The starting design is a 68-residue minibinder that lies against its target, a DUF3310 domain-containing protein from Geobacteraceae, through two strands, a helix and nearby loops.

Target sequence: MAKKPSKKQAPEPFMEPESDEHFAYIAGYTSGGAPYGITWEEQEEIERRAVVKNSVTPPEQKEPVSLNDIVQEMQIISDTMTVYFQRSTGKFIMVTDEYKYAAESDAPLDDRPEWEQEIIRETAEFLAKEDNGDNVPLPTRYDIHEYAIMERFCFTVENHKIANDLFRSIAGKGAFRRFKETLHRHGIEKSWYAYKDEAYKEIAREWCEDHGITWQD

Starting binder sequence: QYLYLPGGYPVPLSVRPSPDGEIRVEVEVEGETVVATRQLSPKPSLEEVSETQKRFLREVQSEAWEIL

The predicted pose of the binder on its target:
């Protein structure tokens, strides 16, 4: 039985991603056969955090942000870093969790190099601007269900033999290598990259709308 | 500590700043290690550190994807 925590404006899946007692969303399997994805605990934490409606008006955005720039920044997916869009400057700033924790704590920094101490202090100043809505975190891996995007792509392929090859390629152990090889074998890499790019743009547009961010093509 | 490749595939990630202003990024993909290092300016800004890390992660992510 699959439980599919679709958290946002994600496109409605035609077929639900796998889940089990541990994973709310199984993104795939390693070469060793171990599942990976979003655990139920991670999904519940996201849902717990997902409601802050501030009465504070954010700083005005100077220019519409490039949708392509947002998509480019969204492609760096890590569980130890967050990328922020800063409305007031139009810049994207990556902050590591280590520096965020250091900036939020009163722990002494004397053991760190001087340049790192400066970066942590600058991080603290940057994070303070999040309180007034200037710095907006980009969509995370919890908002981007890339395996679901791959699966939806397979449904768009009109040639049934190719579609069946693709569906088999994403099932089970070694999915990424097989998917990559299958795309190449059928010469449809360009179609996949175009599909992925549009899926990312759709997520980026929804993110902009959710945060009142003006965007352009 | 993970970097996520296309499809959400996790690879172990290590990011190590040094006293000398060097940033070292290591990613392990199926027993192979991809390593990148870059030197920061003597007094880097948060923006410089951010851009340097992003560039490295994109390079490592691309190389790791080719290994797969």
């Amino acid at each position: 039985m699959a439980k599919k925590p679709s958290k946002k404006q994600a496109p409605e899946p035609f077929m639900e991603p796998e889940s089990d007692e541990h994973f709310a969303y199984i993104a795939g399997y390693t070469s060793g056969g171990a599942p990976y994805g979003i655990t139920w605990e991670e999904q519940e934490e996201i849902e717990r955090r997902a409601v802050v409606k501030n009465s504070v008006t954010p700083p005005e955005q100077k220019e519409p942000v490039s949708l392509n720039d947002i998509v480019q920044e969204m492609q760096i997916i890590s569980d130890t870093m967050t990328v922020y869009f800063q409305r007031s400057t139009g810049k994207f700033i990556m902050v590591t969790d280590e520096y965020k924790y250091a900036a939020e704590s009163d722990a002494p920094l004397d053991d760190r190099p001087e340049w790192e101490q400066e970066i942590i202090r600058e991080t603290a100043e940057f994070l303070a601007k999040e309180d007034n809505g200037d710095n907006v975190p980009l969509p995370t891996r919890y908002d981007i269900h890339e395996y679901a995007i791959m699966e939806r792509f397979c449904f768009t392929v009109e040639n049934h033999k190719i579609a069946n090859d693709l569906f088999r390629s994403i099932a089970g152990k070694g999915a990424f290598r097989r998917f990559k090889e299958t795309l190449h074998r059928h010469g449809i890499e360009k179609s996949w990259y175009a599909y992925k790019d549009e899926a990312y743009k759709e997520i980026a547009r929804e993110w902009c709308e959710d945060h009142g961010i003006t965007w352009q093509d | 500590q993970y970097l996520y490749l296309p499809g959400g595939y996790p690879v172990p990630l290590s990011v190590r700043p040094s006293p000398d202003g060097e940033i070292r990024v290591e990613v392990e993909v199926e027993g192979e290690t991809v390593v990148a290092t870059r030197q920061l300016s003597p007094k880097p800004s948060l923006e410089e550190v951010s851009e340097t890390q992003k560039r490295f992660l994109r390079e490592v992510q691309s190389e790791a994807w080719e290994i797969l």

The binder's first strand pairs with the target backbone at Ile77 and Asp79, and its second strand reaches target Tyr36, Phe176 and Trp115. The helix covers a hydrophobic patch that includes target Ile76, Ile93 and Met94. All structures and outcomes here are computed rather than measured, with each effect inferred by comparing predicted interfaces. Each design is made from the best binder so far, the incumbent, and judged against it.

The first design changes proline 17 to serine in the second strand, and the modelled interface improves. Both residues rest against target Trp115, but the serine hydroxyl also hydrogen bonds to target Glu116, which proline cannot do. This added bond plausibly explains the gain, and the design becomes the incumbent.

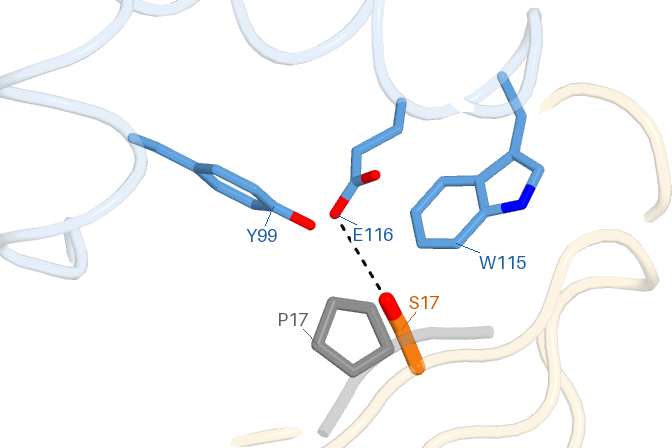
Proline 17 (gray) to serine (orange), with target Tyr99, Trp115 and Glu116 in blue. The close-ups each come from a single predicted structure, whose polar contacts are dashed; the text counts only contacts that most of the models share.

Changing isoleucine 67 to alanine, at the end of the helix, leaves predicted affinity about the same. Neither side chain makes a lasting contact with the target, so trimming it appears to cost the interface little. The incumbent stands.

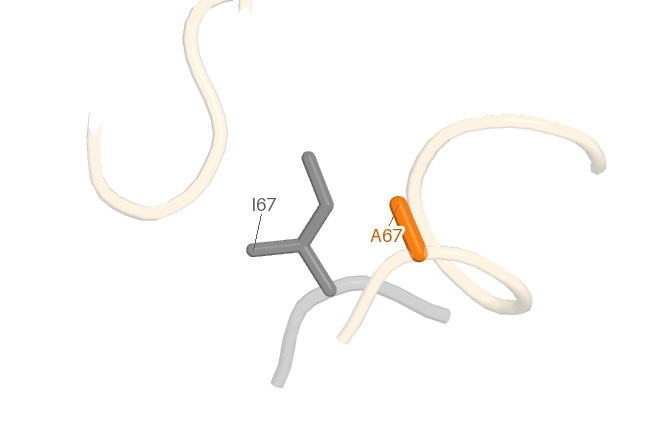
Isoleucine 67 to alanine, with no target residue near enough to show.

With proline 6 to lysine, in the loop after the first strand, the modelled interface is essentially unchanged. Proline lies against target Phe176, whereas lysine only grazes target Phe176 and Lys196, and binder Gly7 loses its backbone hydrogen bond to target Glu146. These losses seem tolerable, but Pro6 is kept.

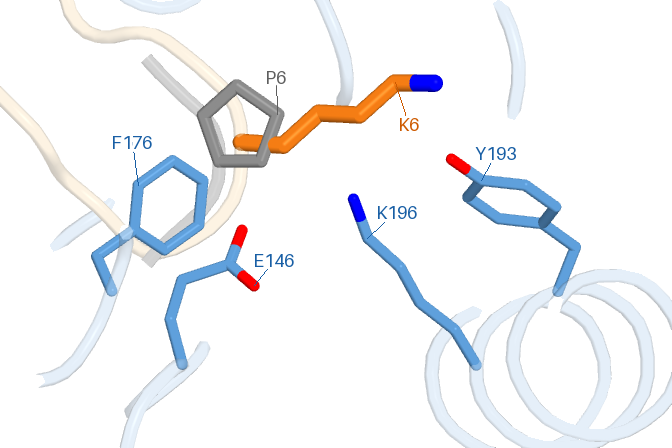
Proline 6 to lysine, beside target Glu146, Phe176, Tyr193 and Lys196.

The loop replacement glutamate 30 to leucine is expected to have little effect on affinity. A salt bridge with target Arg177 gives way to packing against the same residue, perhaps a roughly even exchange. Binder Pro10 and Leu68 also lose contact with target Tyr36 and Phe176, respectively. The incumbent retains Glu30.

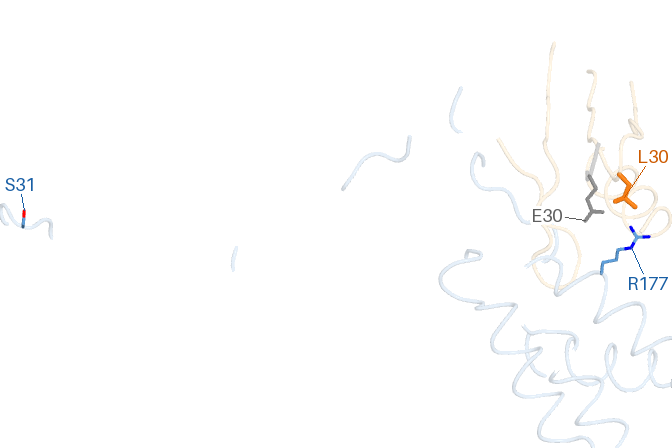
Glutamate 30 to leucine, near target Ser31 and Arg177.

In the helix, lysine 54 to threonine yields similar predicted affinity. Lysine forms a salt bridge with target Glu73, hydrogen bonds to the backbone of target Phe92 and lies along target Ile76 and Met94. The shorter threonine reaches only Ile76. The contacts do not explain why so much can be shed without penalty, and Lys54 stays.

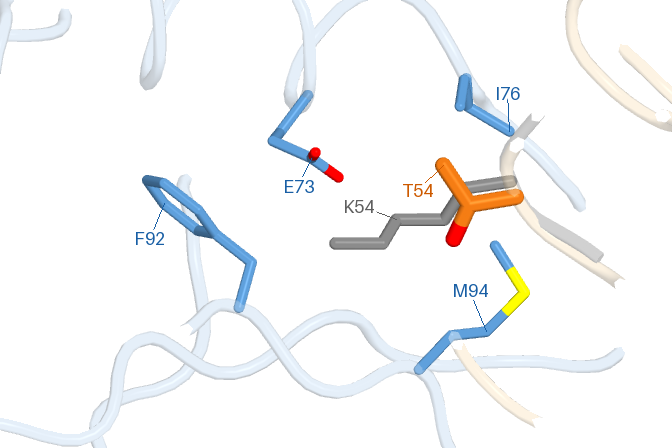
Lysine 54 to threonine, with target Glu73, Ile76, Phe92 and Met94.

One helical turn along, leucine 57 to tyrosine leaves the modelled interface comparable to the incumbent's. Leucine sits among target Ile76, Met81 and Met94, while tyrosine keeps Ile76 and Met94 but loses Met81. The patch appears to accommodate a ring without rewarding it, and the replacement is dropped.

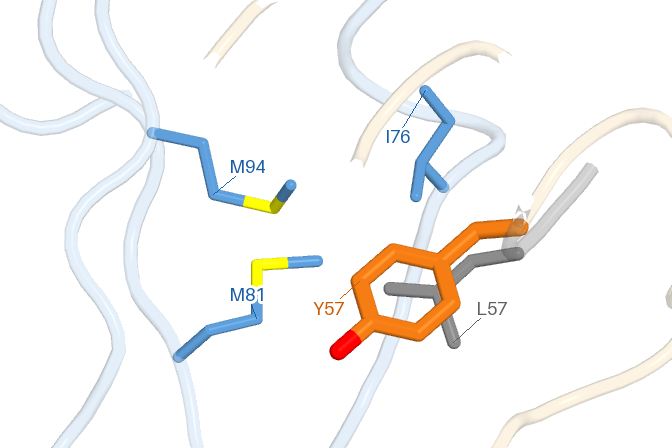
Leucine 57 to tyrosine, among target Ile76, Met81 and Met94.

Changing serine 45 to arginine, just before the helix, makes no appreciable difference to predicted affinity. Serine only skims target Ile119 and Glu122, whereas arginine extends along Glu122 and forms a salt bridge with it. The cost of desolvating and ordering a long charged side chain may offset that attraction. Ser45 remains.

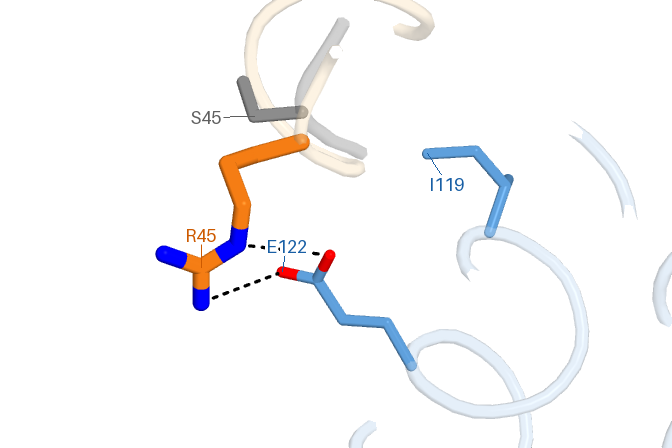
Serine 45 to arginine, near target Ile119 and Glu122.

The next design combines tyrosine 2 to arginine with glutamine 53 to leucine, and predicted affinity is higher. In the first strand, Arg2 preserves the backbone hydrogen bonds to target Ser78 and Asp79 and adds a salt bridge to Asp79, although it approaches the like charge of target Arg141. In the helix, Leu53 only brushes target Met94 and Thr96, as glutamine does. Binder Tyr9 also gains contact with target Tyr36. Either the altered strand or a more hydrophobic neighbor for Met94 could contribute, and this design cannot separate them. Both replacements enter the incumbent.

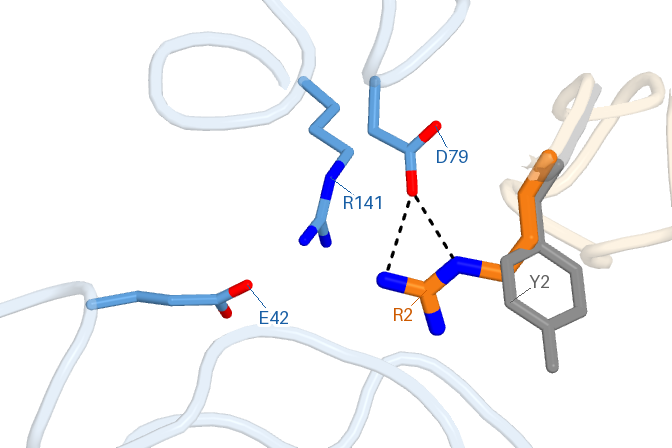
Tyrosine 2 to arginine, with target Glu42, Asp79 and Arg141.

When glycine 8 to tyrosine is paired with leucine 13 to glutamate, both in the second strand, the modelled interface deteriorates. Position 8 trades marginal contact with target Tyr36 and Glu146 for marginal contact with target Lys173. Glu13 engages more closely than leucine, hydrogen bonding to target Ser78 and Thr80 and resting on target Met81. However, the binder shifts. Despite new packing by binder Leu5 and Tyr9, its Gln1 leaves target Thr80 and its Arg2 loses backbone hydrogen bonds to target Ser78 and Asp79. Disturbed strand pairing may outweigh the gains, though neither replacement can be blamed alone. Both are discarded.

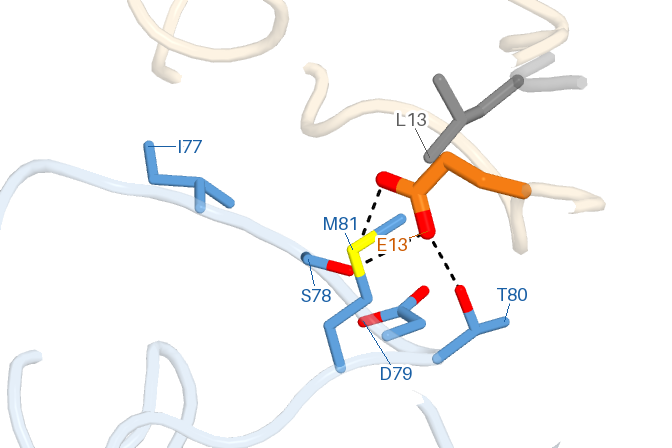
Leucine 13 to glutamate, alongside the target stretch from Ile77 to Met81.

The loop replacement glycine 7 to tyrosine is expected to leave affinity much as it is. Glycine has only glancing contacts, while tyrosine nestles against target Glu146, Met150, Phe176, Phe179 and Trp192 and hydrogen bonds to Trp192. Its backbone also bonds to target Tyr36 and Glu146, while binder Arg2 loses its salt bridge. The contacts do not show why such extensive packing brings no benefit. The incumbent keeps Gly7.

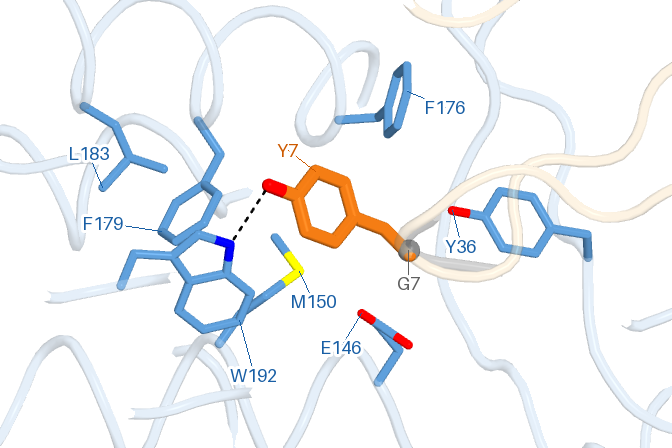
Glycine 7 to tyrosine, with target residues including Glu146, Met150, Phe176, Phe179 and Trp192.

Together, aspartate 20 to tryptophan and arginine 58 to leucine leave predicted affinity level. Loop position 20 scarcely reaches target Trp115 with either side chain. In the helix, Leu58 stays against target Ile76 but gives up arginine's contact with target Gln72 and salt bridge to target Glu73. As at binder position 54, pairing with Glu73 seems dispensable, although the two replacements could mask each other. Neither is adopted.

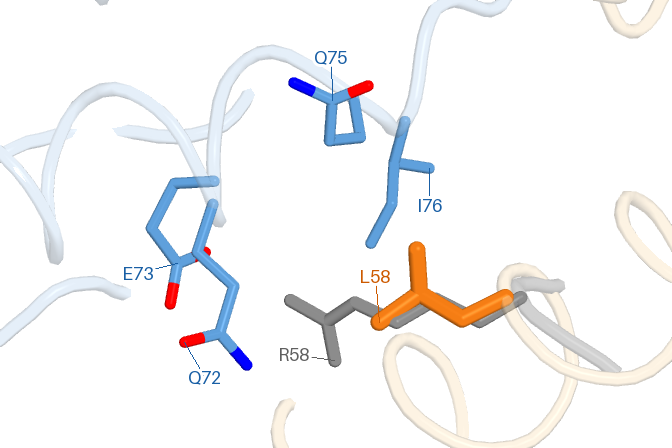
Arginine 58 to leucine, near target Gln72, Glu73, Gln75 and Ile76.

With leucine 57 to phenylalanine, the modelled interface neither improves nor deteriorates. The ring retains leucine's contacts with target Ile76, Met81 and Met94. Binder Leu53 settles onto Met94, while binder Tyr9 and Pro10 lose packing around target Thr30 and Tyr36. As with tyrosine, extra bulk here seems to offer no net advantage, and Leu57 stays.

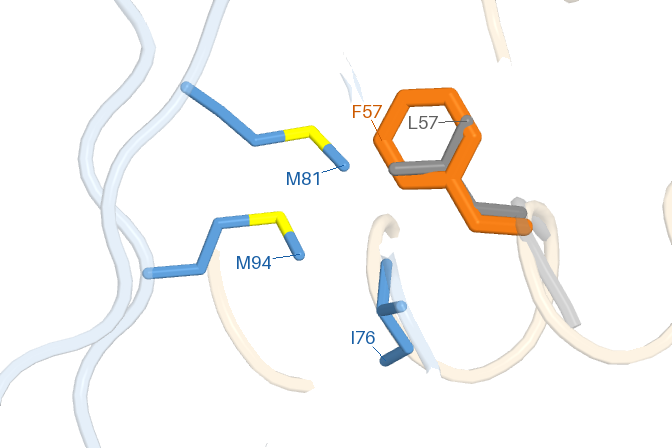
Leucine 57 to phenylalanine, among target Ile76, Met81 and Met94.

A design carrying glutamine 1 to isoleucine and tyrosine 4 to serine is expected to reduce affinity greatly. The terminal residue touches target Thr80 in either form. In the first strand, Ser4 keeps the backbone pairing with target Ile77 and a hydrogen bond to target Arg141, but lacks tyrosine's packing against target Ser78 and Asp79. Binder Arg2 also loses a backbone hydrogen bond to Asp79, and binder Tyr9 parts from target Thr30 and Tyr36. The Tyr4 ring may brace this region, but its removal is not tested apart from the change at position 1. The incumbent is retained.

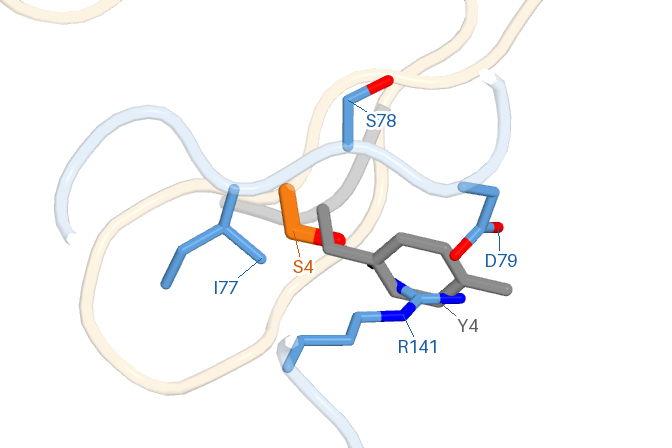
Tyrosine 4 to serine, with target Ile77, Ser78, Asp79 and Arg141.

Changing arginine 2 to glutamine leaves predicted affinity essentially unaltered. The backbone hydrogen bonds to target Ser78 and Asp79 persist, while both the salt bridge to Asp79 and the like-charge approach to target Arg141 disappear. Those effects may cancel, or the backbone may be what matters here, so the earlier gain cannot simply be assigned to the salt bridge. Arg2 is carried forward.

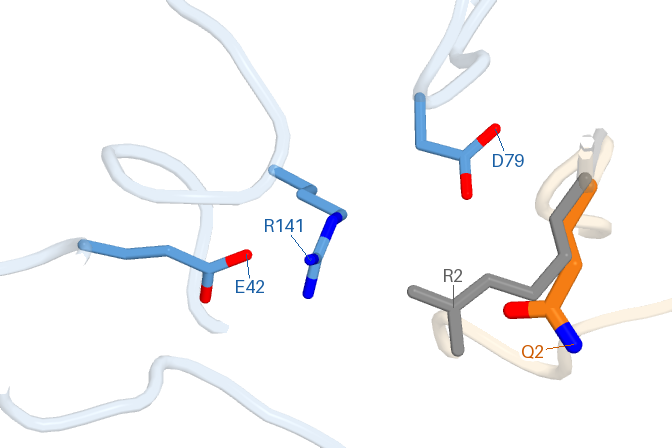
Arginine 2 to glutamine, near target Glu42, Asp79 and Arg141.

The helix replacement phenylalanine 56 to asparagine is expected to enhance affinity. Neither residue holds a contact with the target. Elsewhere, binder Leu53 closes onto target Met94, binder Arg2 loses its salt bridge and its proximity to target Arg141, and binder Ser18 loses a backbone hydrogen bond to target Trp115. A subtle reseating of the helix is possible, but the Leu53 contact also appears in the Phe57 design without a gain, so the cause is unresolved. This design becomes the incumbent.

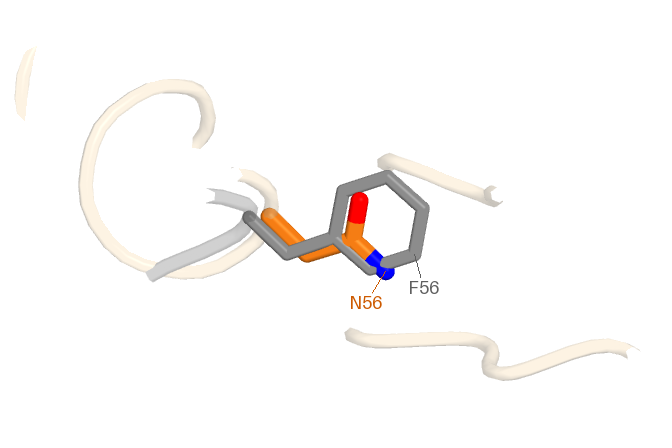
Phenylalanine 56 to asparagine, with no target residue near enough to show.

The best design overall therefore carries tyrosine 2 to arginine, proline 17 to serine, glutamine 53 to leucine and phenylalanine 56 to asparagine. Its interface is modelled with confidence, and its predicted affinity is far higher than that of the starting design.

Final binder sequence: QRLYLPGGYPVPLSVRSSPDGEIRVEVEVEGETVVATRQLSPKPSLEEVSETLKRNLREVQSEAWEIL

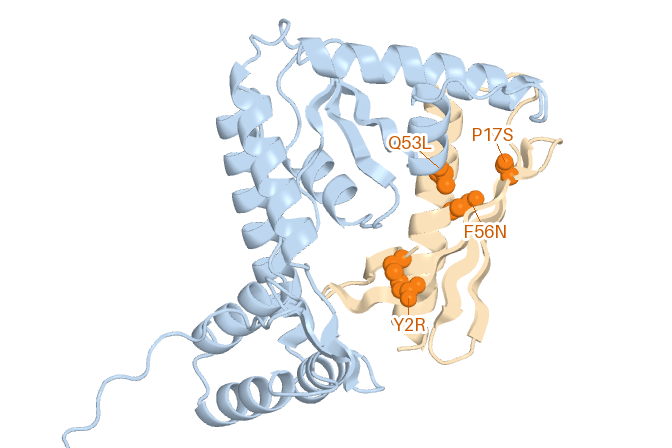
The final complex, with the target in pale blue, the binder in pale orange and the replaced side chains as orange spheres.

Against this target, the predictions favor a strand whose positions 2 and 4 pair with the target backbone at Asp79 and Ile77. Position 2 accepts arginine or glutamine, while position 4 probably benefits from a large aromatic side chain. On the helix, the favored design places leucines at 46, 53 and 57 against the hydrophobic surface around target Ile93, Met94 and Ile76, although position 46 is untested and rings at 57 add nothing. The predictions also favor a small hydrogen bond donor at 17, beside target Trp115 and Glu116, and asparagine over phenylalanine at 56. Individual salt bridges from binder positions 2, 30, 45, 54 and 58 appear to matter little, as does added bulk at 7. The changes to avoid are those that loosen the first strand's modelled hold on the target, as happens with Tyr8 plus Glu13 and with Ile1 plus Ser4.